# Fitting a nanobody to an L,D-transpeptidase

The surface this nanobody covers on a Coriobacteriaceae L,D-transpeptidase is made largely of loops, with short stretches of strand and helix. It mixes aromatic rings with acidic side chains and exposed backbone.

Target sequence: MGGRDWGAYVDIDISEQRVRYYDANDQLVWESGCITGNPNTGHDTPTGIYFINNKEQNVQLTGAKDPETGEPEYISYVDYWMSFIGGAVGLHDADWQASSSFNDPTAYTWTGSHGCVNLPPDKAAELFNIVQLNDCVIVHM

Starting nanobody: EVQLVESGGGLVQAGESLRLSCAASGSDLPIDYGGWYRQPPGKQREGVAAIWIAGTAGYAESVKGRFAISKANAKNTVYLQMNSLRPEDTAVYYCKVRIGRDNYWGQGTQVTVSS

Predicted starting complex, target first:
């Protein structure tokens, strides 16, 4: 195979607001609409090449706390967590967002996350069952 | 059990303002995420504005500068202030809120803007 023989990988296309999973033979085996970080609030999902470093179920995600009030920026309960930038950025289900928003490539400009790649709940469950630790994650425009 | 009460819709002239409210009762937990959506006649439902627990807000391009989403934590209520209304803002408006681990949709409220 060509110069990118990394095995299976997750492709996150910010411009399209779509995520695709390719197996080790470069065959598309899963895809979904997504909602990435909101650039209009300064929460752009960082572009780059990363690797899945954790998978966890039933996680409460808590944003940075205001140092004066102690109040978190956000609180989100998710069923499936697949991180690729430390413990701060990952893919996860987002049942608080309307299902139609995952088919609108502009949704991230108004309801975008604080950096994570949000997925419909059923698609997040599917990805969780196929993605492996150390799979490559490619985030691009 | 949580109940949502949407209010504030109605018939107005172009250029006027309305304020929609979405009040949650039946839980001591705060609203973690609130959103307003609208369904114009004959069209698909579309997003309007969203607000997170600490008050960060986002707006669809078509309403930026005219609409403001806010919330009153003490009342577990999300608001949509709609200024400079246009006939194309005519739609059924729905709130959606997340409280704890559960999501709730309002029943919808009609907003009609005549020219």
């Amino acid at each position: 195979m060509g110069g990118r023989d990394w095995g299976a990988y997750v492709d996150i296309d910010i411009s399209e607001q779509r995520v695709r999973y390719y197996d080790a033979n470069d065959q598309l085996v899963w895809e979904s609409g997504c909602i990435t970080g909101n650039p209009n609030t300064g929460h752009d999902t960082p572009t780059g090449i990363y690797f899945i470093n954790n998978k966890e179920q039933n996680v409460q995600l808590t944003g940075a706390k205001d140092p004066e009030t102690g109040e978190p920026e956000y609180i989100s309960y998710v069923d499936y967590w697949m991180s690729f930038i430390g413990g701060a950025v990952g893919l996860h289900d987002a049942d608080w967002q309307a299902s139609s928003s995952f088919n609108d490539p502009t949704a991230y400009t108004w309801t975008g996350s604080h950096g994570c790649v949000n997925l419909p709940p059923d698609k997040a469950a599917e990805l969780f069952n196929i993605v492996q630790l150390n799979d490559c994650v490619i985030v691009h425009m | 059990e949580v109940q949502l009460v949407e209010s504030g819709g109605g018939l107005v002239q172009a250029g006027e303002s309305l304020r929609l409210s979405c009040a949650a009762s039946g839980s001591d937990l705060p609203i973690d995420y609130g959103g307003w959506y609208r369904q114009p006649p004959g069209k698909q439902r579309e997003g309007v504005a969203a607000i997170w627990i600490a008050g960060t807000a986002g707006y669809a391009e078509s309403v930026k500068g005219r609409f403001a989403i806010s919330k009153a934590n003490a009342k577990n209520t999300v608001y949509l202030q709609m200024n400079s209304l246009r006939p194309e803002d005519t739609a059924v408006y729905y709130c959606k809120v997340r409280i704890g681990r559960d999501n709730y949709w309002g029943q919808g409220t009609q907003v009609t803007v005549s020219s």

Residues are numbered sequentially along each chain, not by an antibody scheme. At the start, the nanobody's first and third binding loops (CDR1 and CDR3) gather around target Trp96, CDR2 meets target Tyr74, and the framework rests against target Ala98 and Trp110. Every structure and effect on binding described here is computed, not measured.

Each variant is built on the template, the best design so far, and its substitutions carry forward only if it outperforms that template.

## Substituting Leu33 and Gln98

What happens with leucine in place of the binder's Tyr33 and glutamine in place of Arg98?

Result: Predicted binding is far weaker. In the template, both original residues lie against target Trp96. Tyr33 also hydrogen-bonds to target Thr111, while Arg98 forms a salt bridge with target Asp95 and bonds to the backbone of target Tyr77. The substitutions remove a hydroxyl and a charge, but the variant cannot be placed reliably, leaving the cause uncertain.

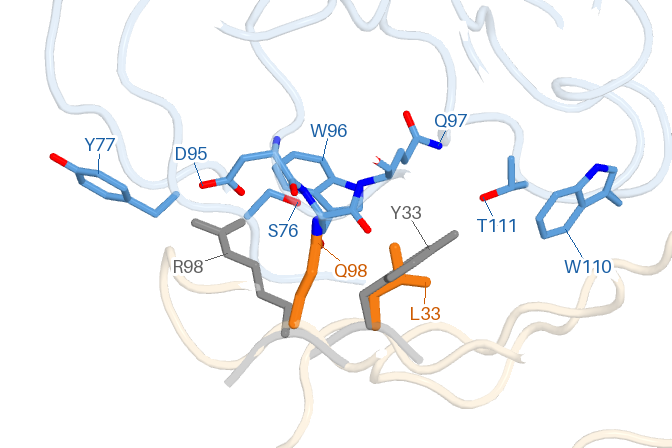
Leu33 and Gln98 overlaid on the template's pose near target Asp95, Trp96 and Thr111, with old side chains gray, new ones orange and target residues blue. Throughout, dashed lines are the polar contacts of just the one model drawn; the text follows the consensus of the predictions, so the two can differ.

## Substituting Met56 and Ser98

How does the binder fare with methionine in place of Thr56 and serine in place of Arg98?

Result: The calculation strongly disfavors this variant and settles on no clear arrangement. Thr56 ordinarily touches target Thr41. Serine is uncharged and probably too short to reach target Asp95 as arginine does, though the longer methionine could also be responsible.

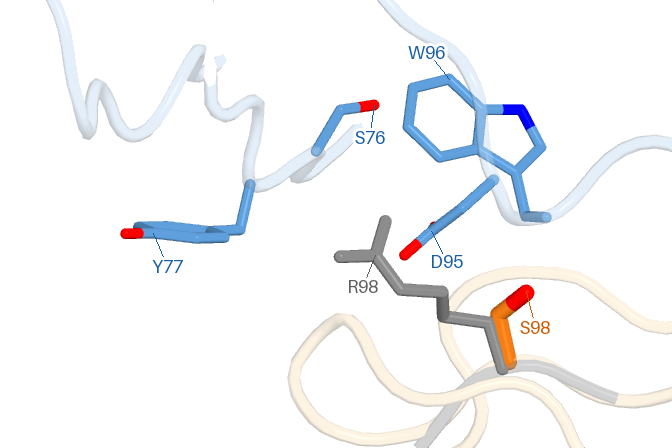
Ser98 overlaid on the template's pose near target Tyr77, Asp95 and Trp96.

## Substituting Gln33 and Ala98

What follows from glutamine in place of Tyr33 and alanine in place of Arg98?

Result: The pair is predicted to strengthen binding and enters the template. Gln33 stays against target Trp96 and trades the bond to target Thr111 for bonds to target Ser76 and the Ile75 backbone. Binder Ala98 only grazes Trp96 and gives up arginine's polar contacts, so that salt bridge is dispensable here. Glutamine's amide, which both donates and accepts hydrogen bonds, may compensate.

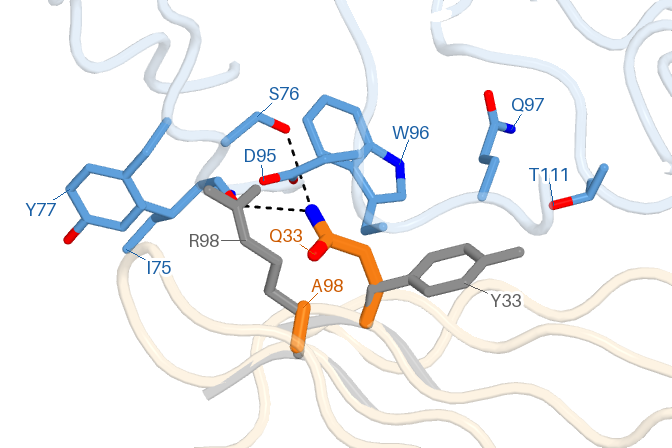
Binder Gln33 and Ala98 with target Ile75, Ser76, Asp95 and Trp96.

## Substituting Ile54, Glu56 and Gly59

What comes of isoleucine in place of Ala54, glutamate in place of Thr56 and glycine in place of Tyr59?

Result: This variant underperforms in silico. Ile54 adds target Pro72 to the existing Glu73 contact, and Glu56 gains hydrogen bonds to target His43 and His114. Position 59 remains peripheral. Elsewhere, binder Ala60 meets target Trp110, but binder Tyr37, Trp52 and Arg101 lose contacts with target Trp110, Trp96 and Asp79, respectively. These losses may outweigh the local gains.

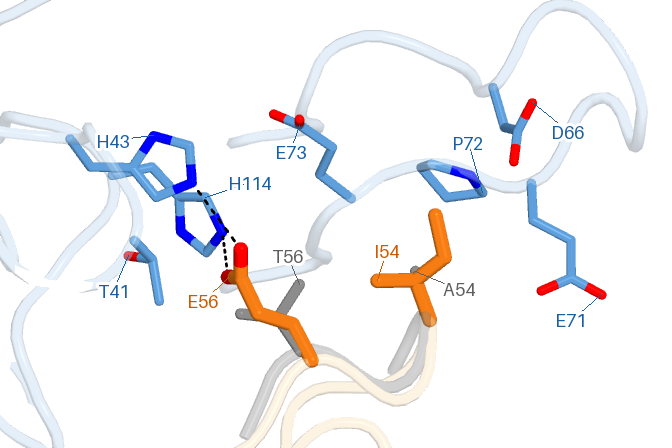
Ile54 and Glu56 with target Thr41, His43, Pro72, Glu73 and His114.

## Substituting Tyr33 and His103

How do tyrosine in place of Gln33 and histidine in place of Asn103 affect the design?

Result: Modelled binding weakens sharply, with no dependable placement. The template's Asn103 bonds to both the side chain and backbone of target Asp95 and leans on Trp96. Histidine may not reproduce that geometry, and tyrosine may forfeit glutamine's bonds to target Ile75 and Ser76.

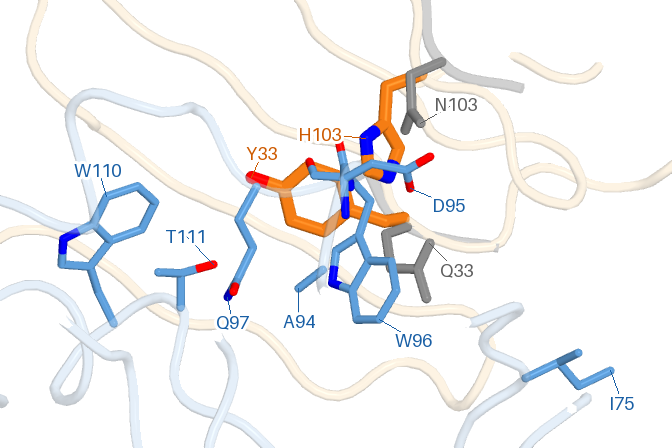
Tyr33 and His103 superimposed on the template's pose near target Ile75, Asp95 and Trp96.

## Substituting Gln32 and Met96

What about glutamine in place of Asp32 and methionine in place of Lys96?

Result: The variant is heavily disfavored by the calculation. Binder Lys96 donates hydrogen bonds to the backbone of target Asp95, Trp96 and Gln97, whereas methionine has no donor and merely brushes Trp96. Gln32 gains packing against target Ile75, but binder Gln33 exchanges its earlier contacts for a hydrogen bond to Trp96. Losing the lysine's hold on the backbone is a plausible cause.

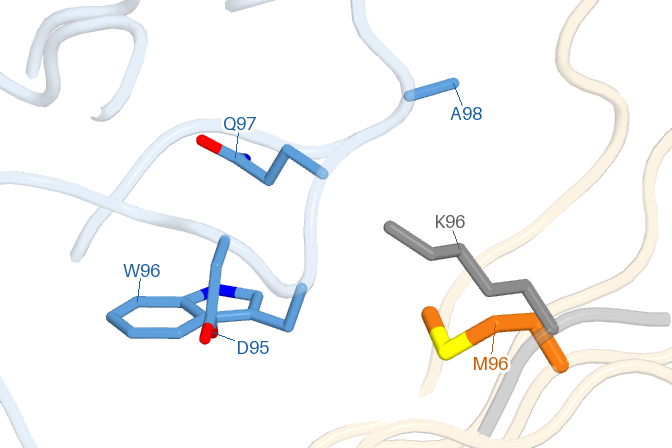
Binder Met96 with target Asp95, Trp96, Gln97 and Ala98.

## Substituting Lys59 and Ser101

What is the effect of lysine in place of Tyr59 and serine in place of Arg101?

Result: Predicted binding is much weaker, and the complex is poorly defined. Tyr59 only skims target Thr109 and Trp110, but Arg101 lies against target Tyr77 and pairs with Asp79. Serine may be too short for either contact, although the added charge at 59 could matter too.

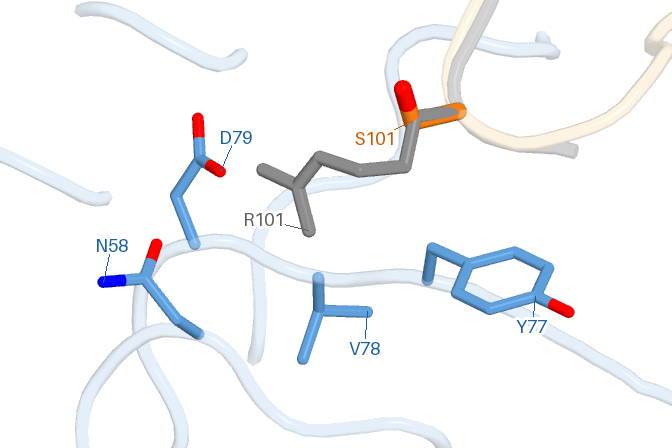
Ser101 overlaid on the template's pose near target Tyr77 and Asp79.

## Substituting Tyr33 and Ser54

Where do tyrosine in place of Gln33 and serine in place of Ala54 lead?

Result: The design underperforms badly in silico and finds no convincing position. Serine adds only a hydroxyl where Ala54 meets target Glu73. Suspicion therefore falls again on exchanging glutamine, with its bonds to the target strand, for a bulky ring.

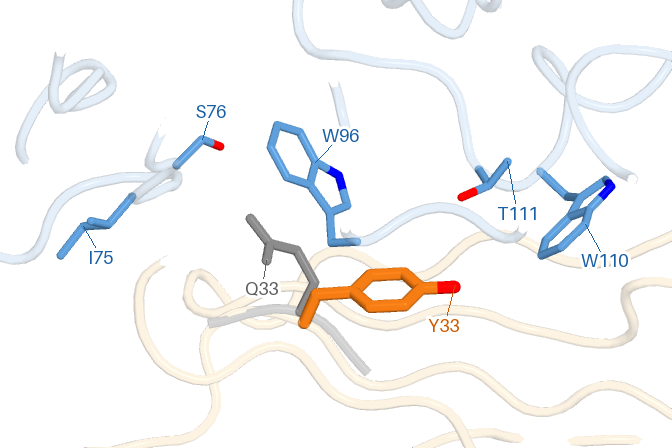
Tyr33 superimposed on the template's pose near target Ile75, Ser76 and Trp96.

## Substituting Ile56 and Thr58

How does the interface respond to isoleucine in place of Thr56 and threonine in place of Gly58?

Result: Together they are predicted to weaken binding greatly. In the template, Thr56 rests on target Thr41 and Gly58 just reaches target Trp110. Larger branched side chains might crowd this edge, but the modelled complex is too uncertain to show it.

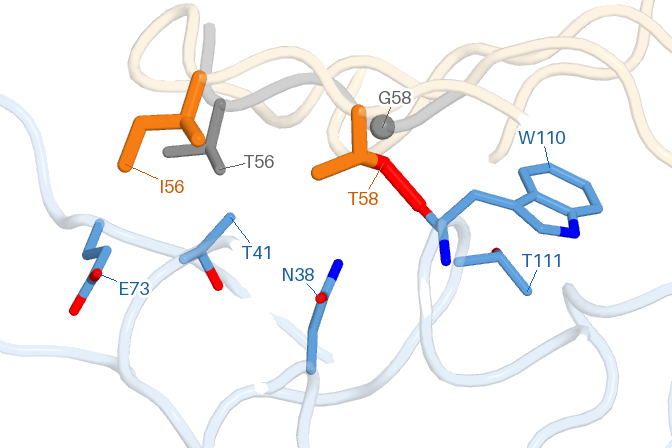
Ile56 and Thr58 with target Thr41, Trp110 and Thr111.

## Substituting Gly98 and Ile101

What happens with glycine in place of the binder's Ala98 and isoleucine in place of Arg101?

Result: The calculation disfavors the pair by a wide margin and yields no trustworthy complex. Isoleucine cannot keep arginine's salt bridge to target Asp79 and may fit target Tyr77 differently. Glycine removes only a faint contact with target Trp96, but could loosen CDR3.

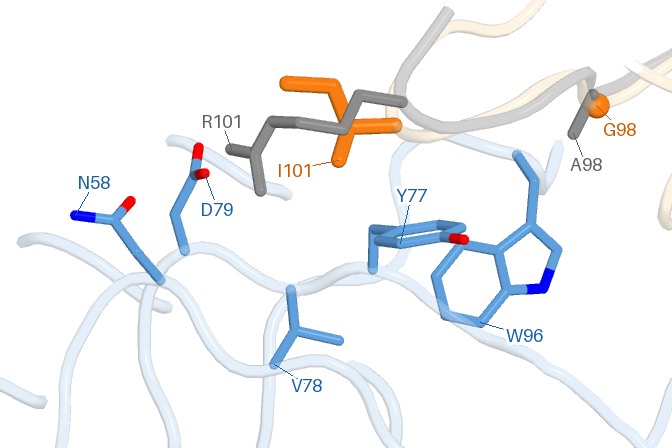
Gly98 and Ile101 overlaid on the template's pose near target Tyr77, Asp79 and Trp96.

## Substituting Tyr33, Leu52 and Tyr54

What do tyrosine in place of Gln33, leucine in place of Trp52 and tyrosine in place of Ala54 do together?

Result: Computed binding is far weaker, with the binder's position unresolved. Trp52 spans target Tyr74, Trp96 and His114, a spread that leucine is unlikely to cover. The tyrosines also add bulk near target Ser76 and Glu73, so no single substitution can be blamed.

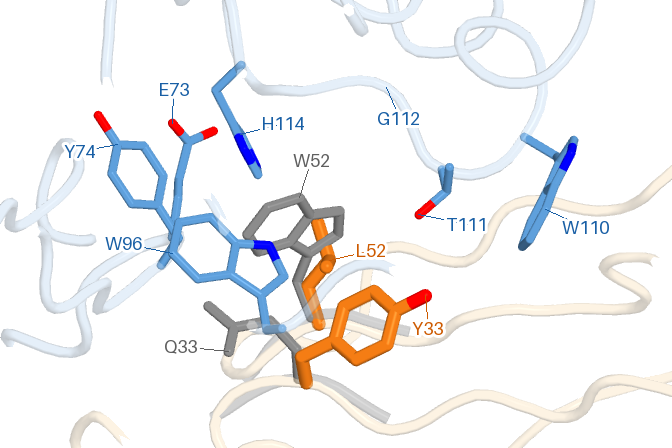
Leu52 and Tyr33 superimposed on the template's pose near target Tyr74, Trp96 and His114.

## Substituting Trp50 and Thr58

How does the binder fare with tryptophan in place of Ala50 and threonine in place of Gly58?

Result: It underperforms severely in silico, without a reliable fit. Ala50's methyl already meets target Trp110 and Thr111, so an indole may not have room. Both variants carrying Thr58 fare poorly, which also suggests limited space beside Trp110.

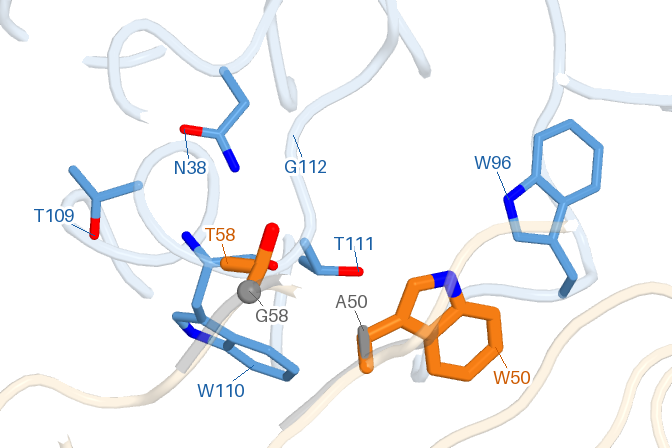
Trp50 and Thr58 overlaid on the template's pose near target Trp110 and Thr111.

## Substituting Asn32 and Tyr53

What comes of asparagine in place of Asp32 and tyrosine in place of Ile53?

Result: The variant is favored by the calculation and becomes the template. Asn32 settles against target Ile75, which aspartate hardly reaches. Tyr53 keeps isoleucine's contact with target Tyr74 and extends across Pro72 and Ile75. Binder Tyr37, Trp52 and Ala54 gain hydrogen bonds to the backbone of target Ala98, Gly112 and Glu73, respectively. Meanwhile binder Lys96 loses its bond to target Trp96, and Arg101 its salt bridge. The broader ring and neutral amide may together seat the binder better beside this acidic loop.

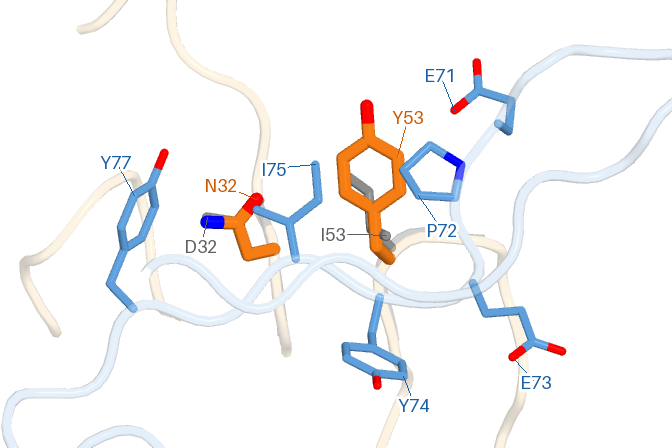
Asn32 and Tyr53 with target Pro72, Glu73, Tyr74 and Ile75.

## Substituting Glu53, Asn54 and Asp101

What follows from glutamate in place of Tyr53, asparagine in place of Ala54 and aspartate in place of Arg101?

Result: Predicted binding drops steeply, and no credible arrangement emerges. The ring covering target Pro72, Tyr74 and Ile75 gives way to a charge that target Glu71 and Glu73 may repel. Ala54's backbone bond to Glu73 and Arg101's contact with target Tyr77 could also suffer.

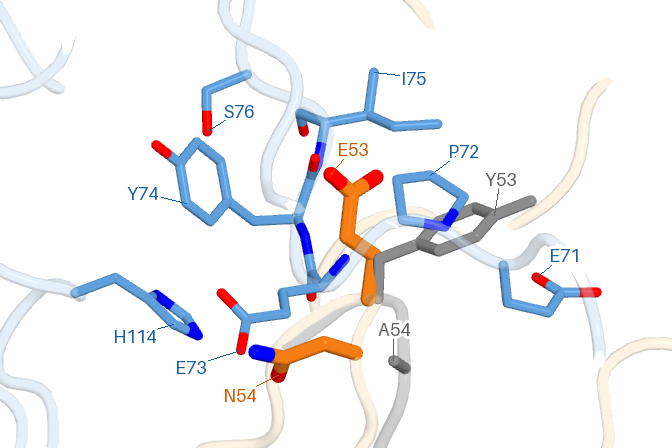
Glu53 and Asn54 superimposed on the template's pose near target Glu71, Glu73 and Tyr74.

## Substituting Thr52 and Tyr98

What about threonine in place of Trp52 and tyrosine in place of the binder's Ala98?

Result: These substitutions are strongly disfavored by the calculation, leaving the placement in doubt. Threonine probably cannot replace an indole that touches target Tyr74, Trp96, Ser113 and His114 and bonds to the Gly112 backbone. Tyr98 may also crowd target Trp96.

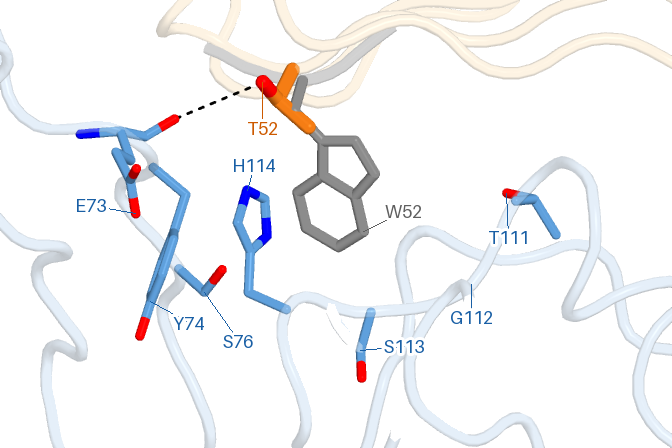
Thr52 with target Tyr74, Gly112, Ser113 and His114.

## Substituting Lys58 and Asp100

How do lysine in place of Gly58 and aspartate in place of Gly100 affect the design?

Result: Much weaker binding is predicted, with no well-defined complex. The glycines only brush target Trp110 and Tyr77, respectively, so lost contacts explain little. Tight space or a need for glycine's backbone flexibility may be involved.

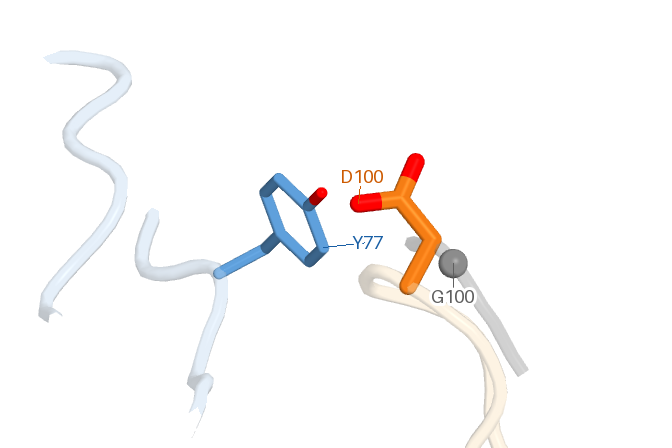
Asp100 overlaid on the template's pose near target Tyr77.

## Substituting Asn53 and Asn101

What is the effect of asparagine in place of both Tyr53 and Arg101?

Result: The variant greatly underperforms in silico and cannot be positioned with confidence. A short amide probably offers too little surface to replace tyrosine against target Pro72, Tyr74 and Ile75, or arginine against target Tyr77.

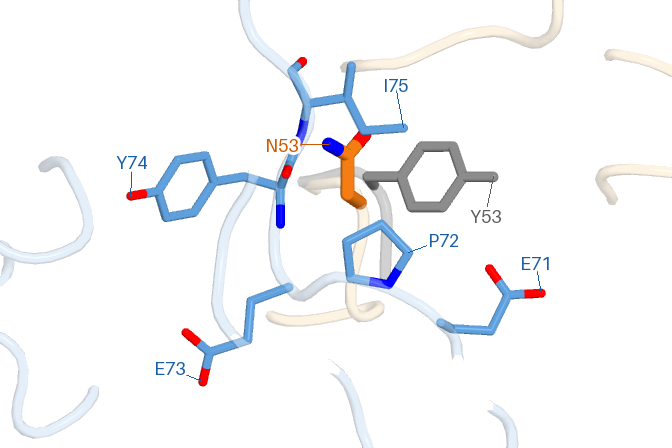
Asn53 superimposed on the template's pose near target Pro72, Tyr74 and Ile75.

## Substituting His33, Gln59 and Glu101

Where do histidine in place of Gln33, glutamine in place of Tyr59 and glutamate in place of Arg101 lead?

Result: Predicted binding is stronger, and all three are kept. His33 stays against target Trp96 without glutamine's hydrogen bonds. Gln59 still only grazes target Trp110, but neighboring binder Ala60 now packs there. Glu101 retains the contact with target Tyr77 despite the reversed charge, suggesting that reach matters more than charge. The contacts do not clearly explain the gain.

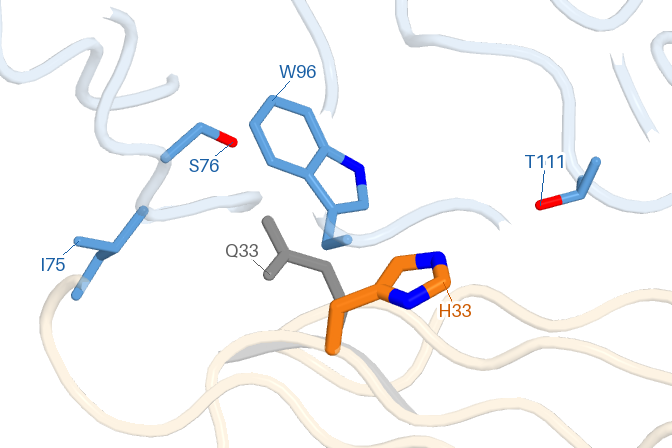
His33 with target Ile75, Ser76, Trp96 and Thr111.

## What does this target want from a binder?

The best design carries Asn32, His33, Tyr53, Gln59, Ala98 and Glu101. It far outperforms the start in silico, and its interface is predicted with confidence.

Final nanobody: EVQLVESGGGLVQAGESLRLSCAASGSDLPINHGGWYRQPPGKQREGVAAIWYAGTAGQAESVKGRFAISKANAKNTVYLQMNSLRPEDTAVYYCKVAIGEDNYWGQGTQVTVSS

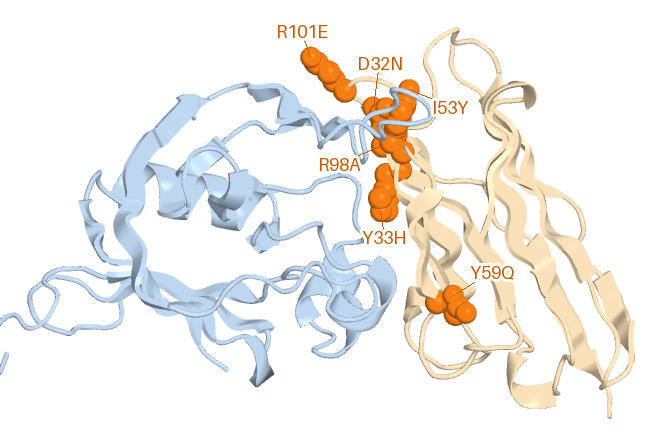
The final complex, with the target pale blue, the binder pale orange and side chains that differ from the start as orange spheres.

Because substitutions come in groups, preferences at single positions are inferences. The predictions favor surrounding target Trp96 with histidine or glutamine at binder position 33, alongside a small alanine at 98. Binder Lys96 and Asn103 supply hydrogen bonds around target Asp95.

In CDR2, they favor large aromatics: Trp52 spanning target Tyr74 and His114, and Tyr53 along target Pro72 to Ile75, with a hydrogen bond to Glu71 in the final design. Binder Ala54 pairs its backbone with target Glu73, neutral Asn32 suits target Ile75, and a long side chain of either charge at 101 suits target Tyr77. Framework Tyr37 and Trp105, never varied, cover target Ala98.

The calculations argue against shrinking the CDR2 aromatics, removing the amine at binder position 96, enlarging Ala50, Gly58 or Gly100, and pairing Tyr33 with a small residue at 98. Overall, they favor broad aromatic packing supported by hydrogen bonds to the target's exposed backbone.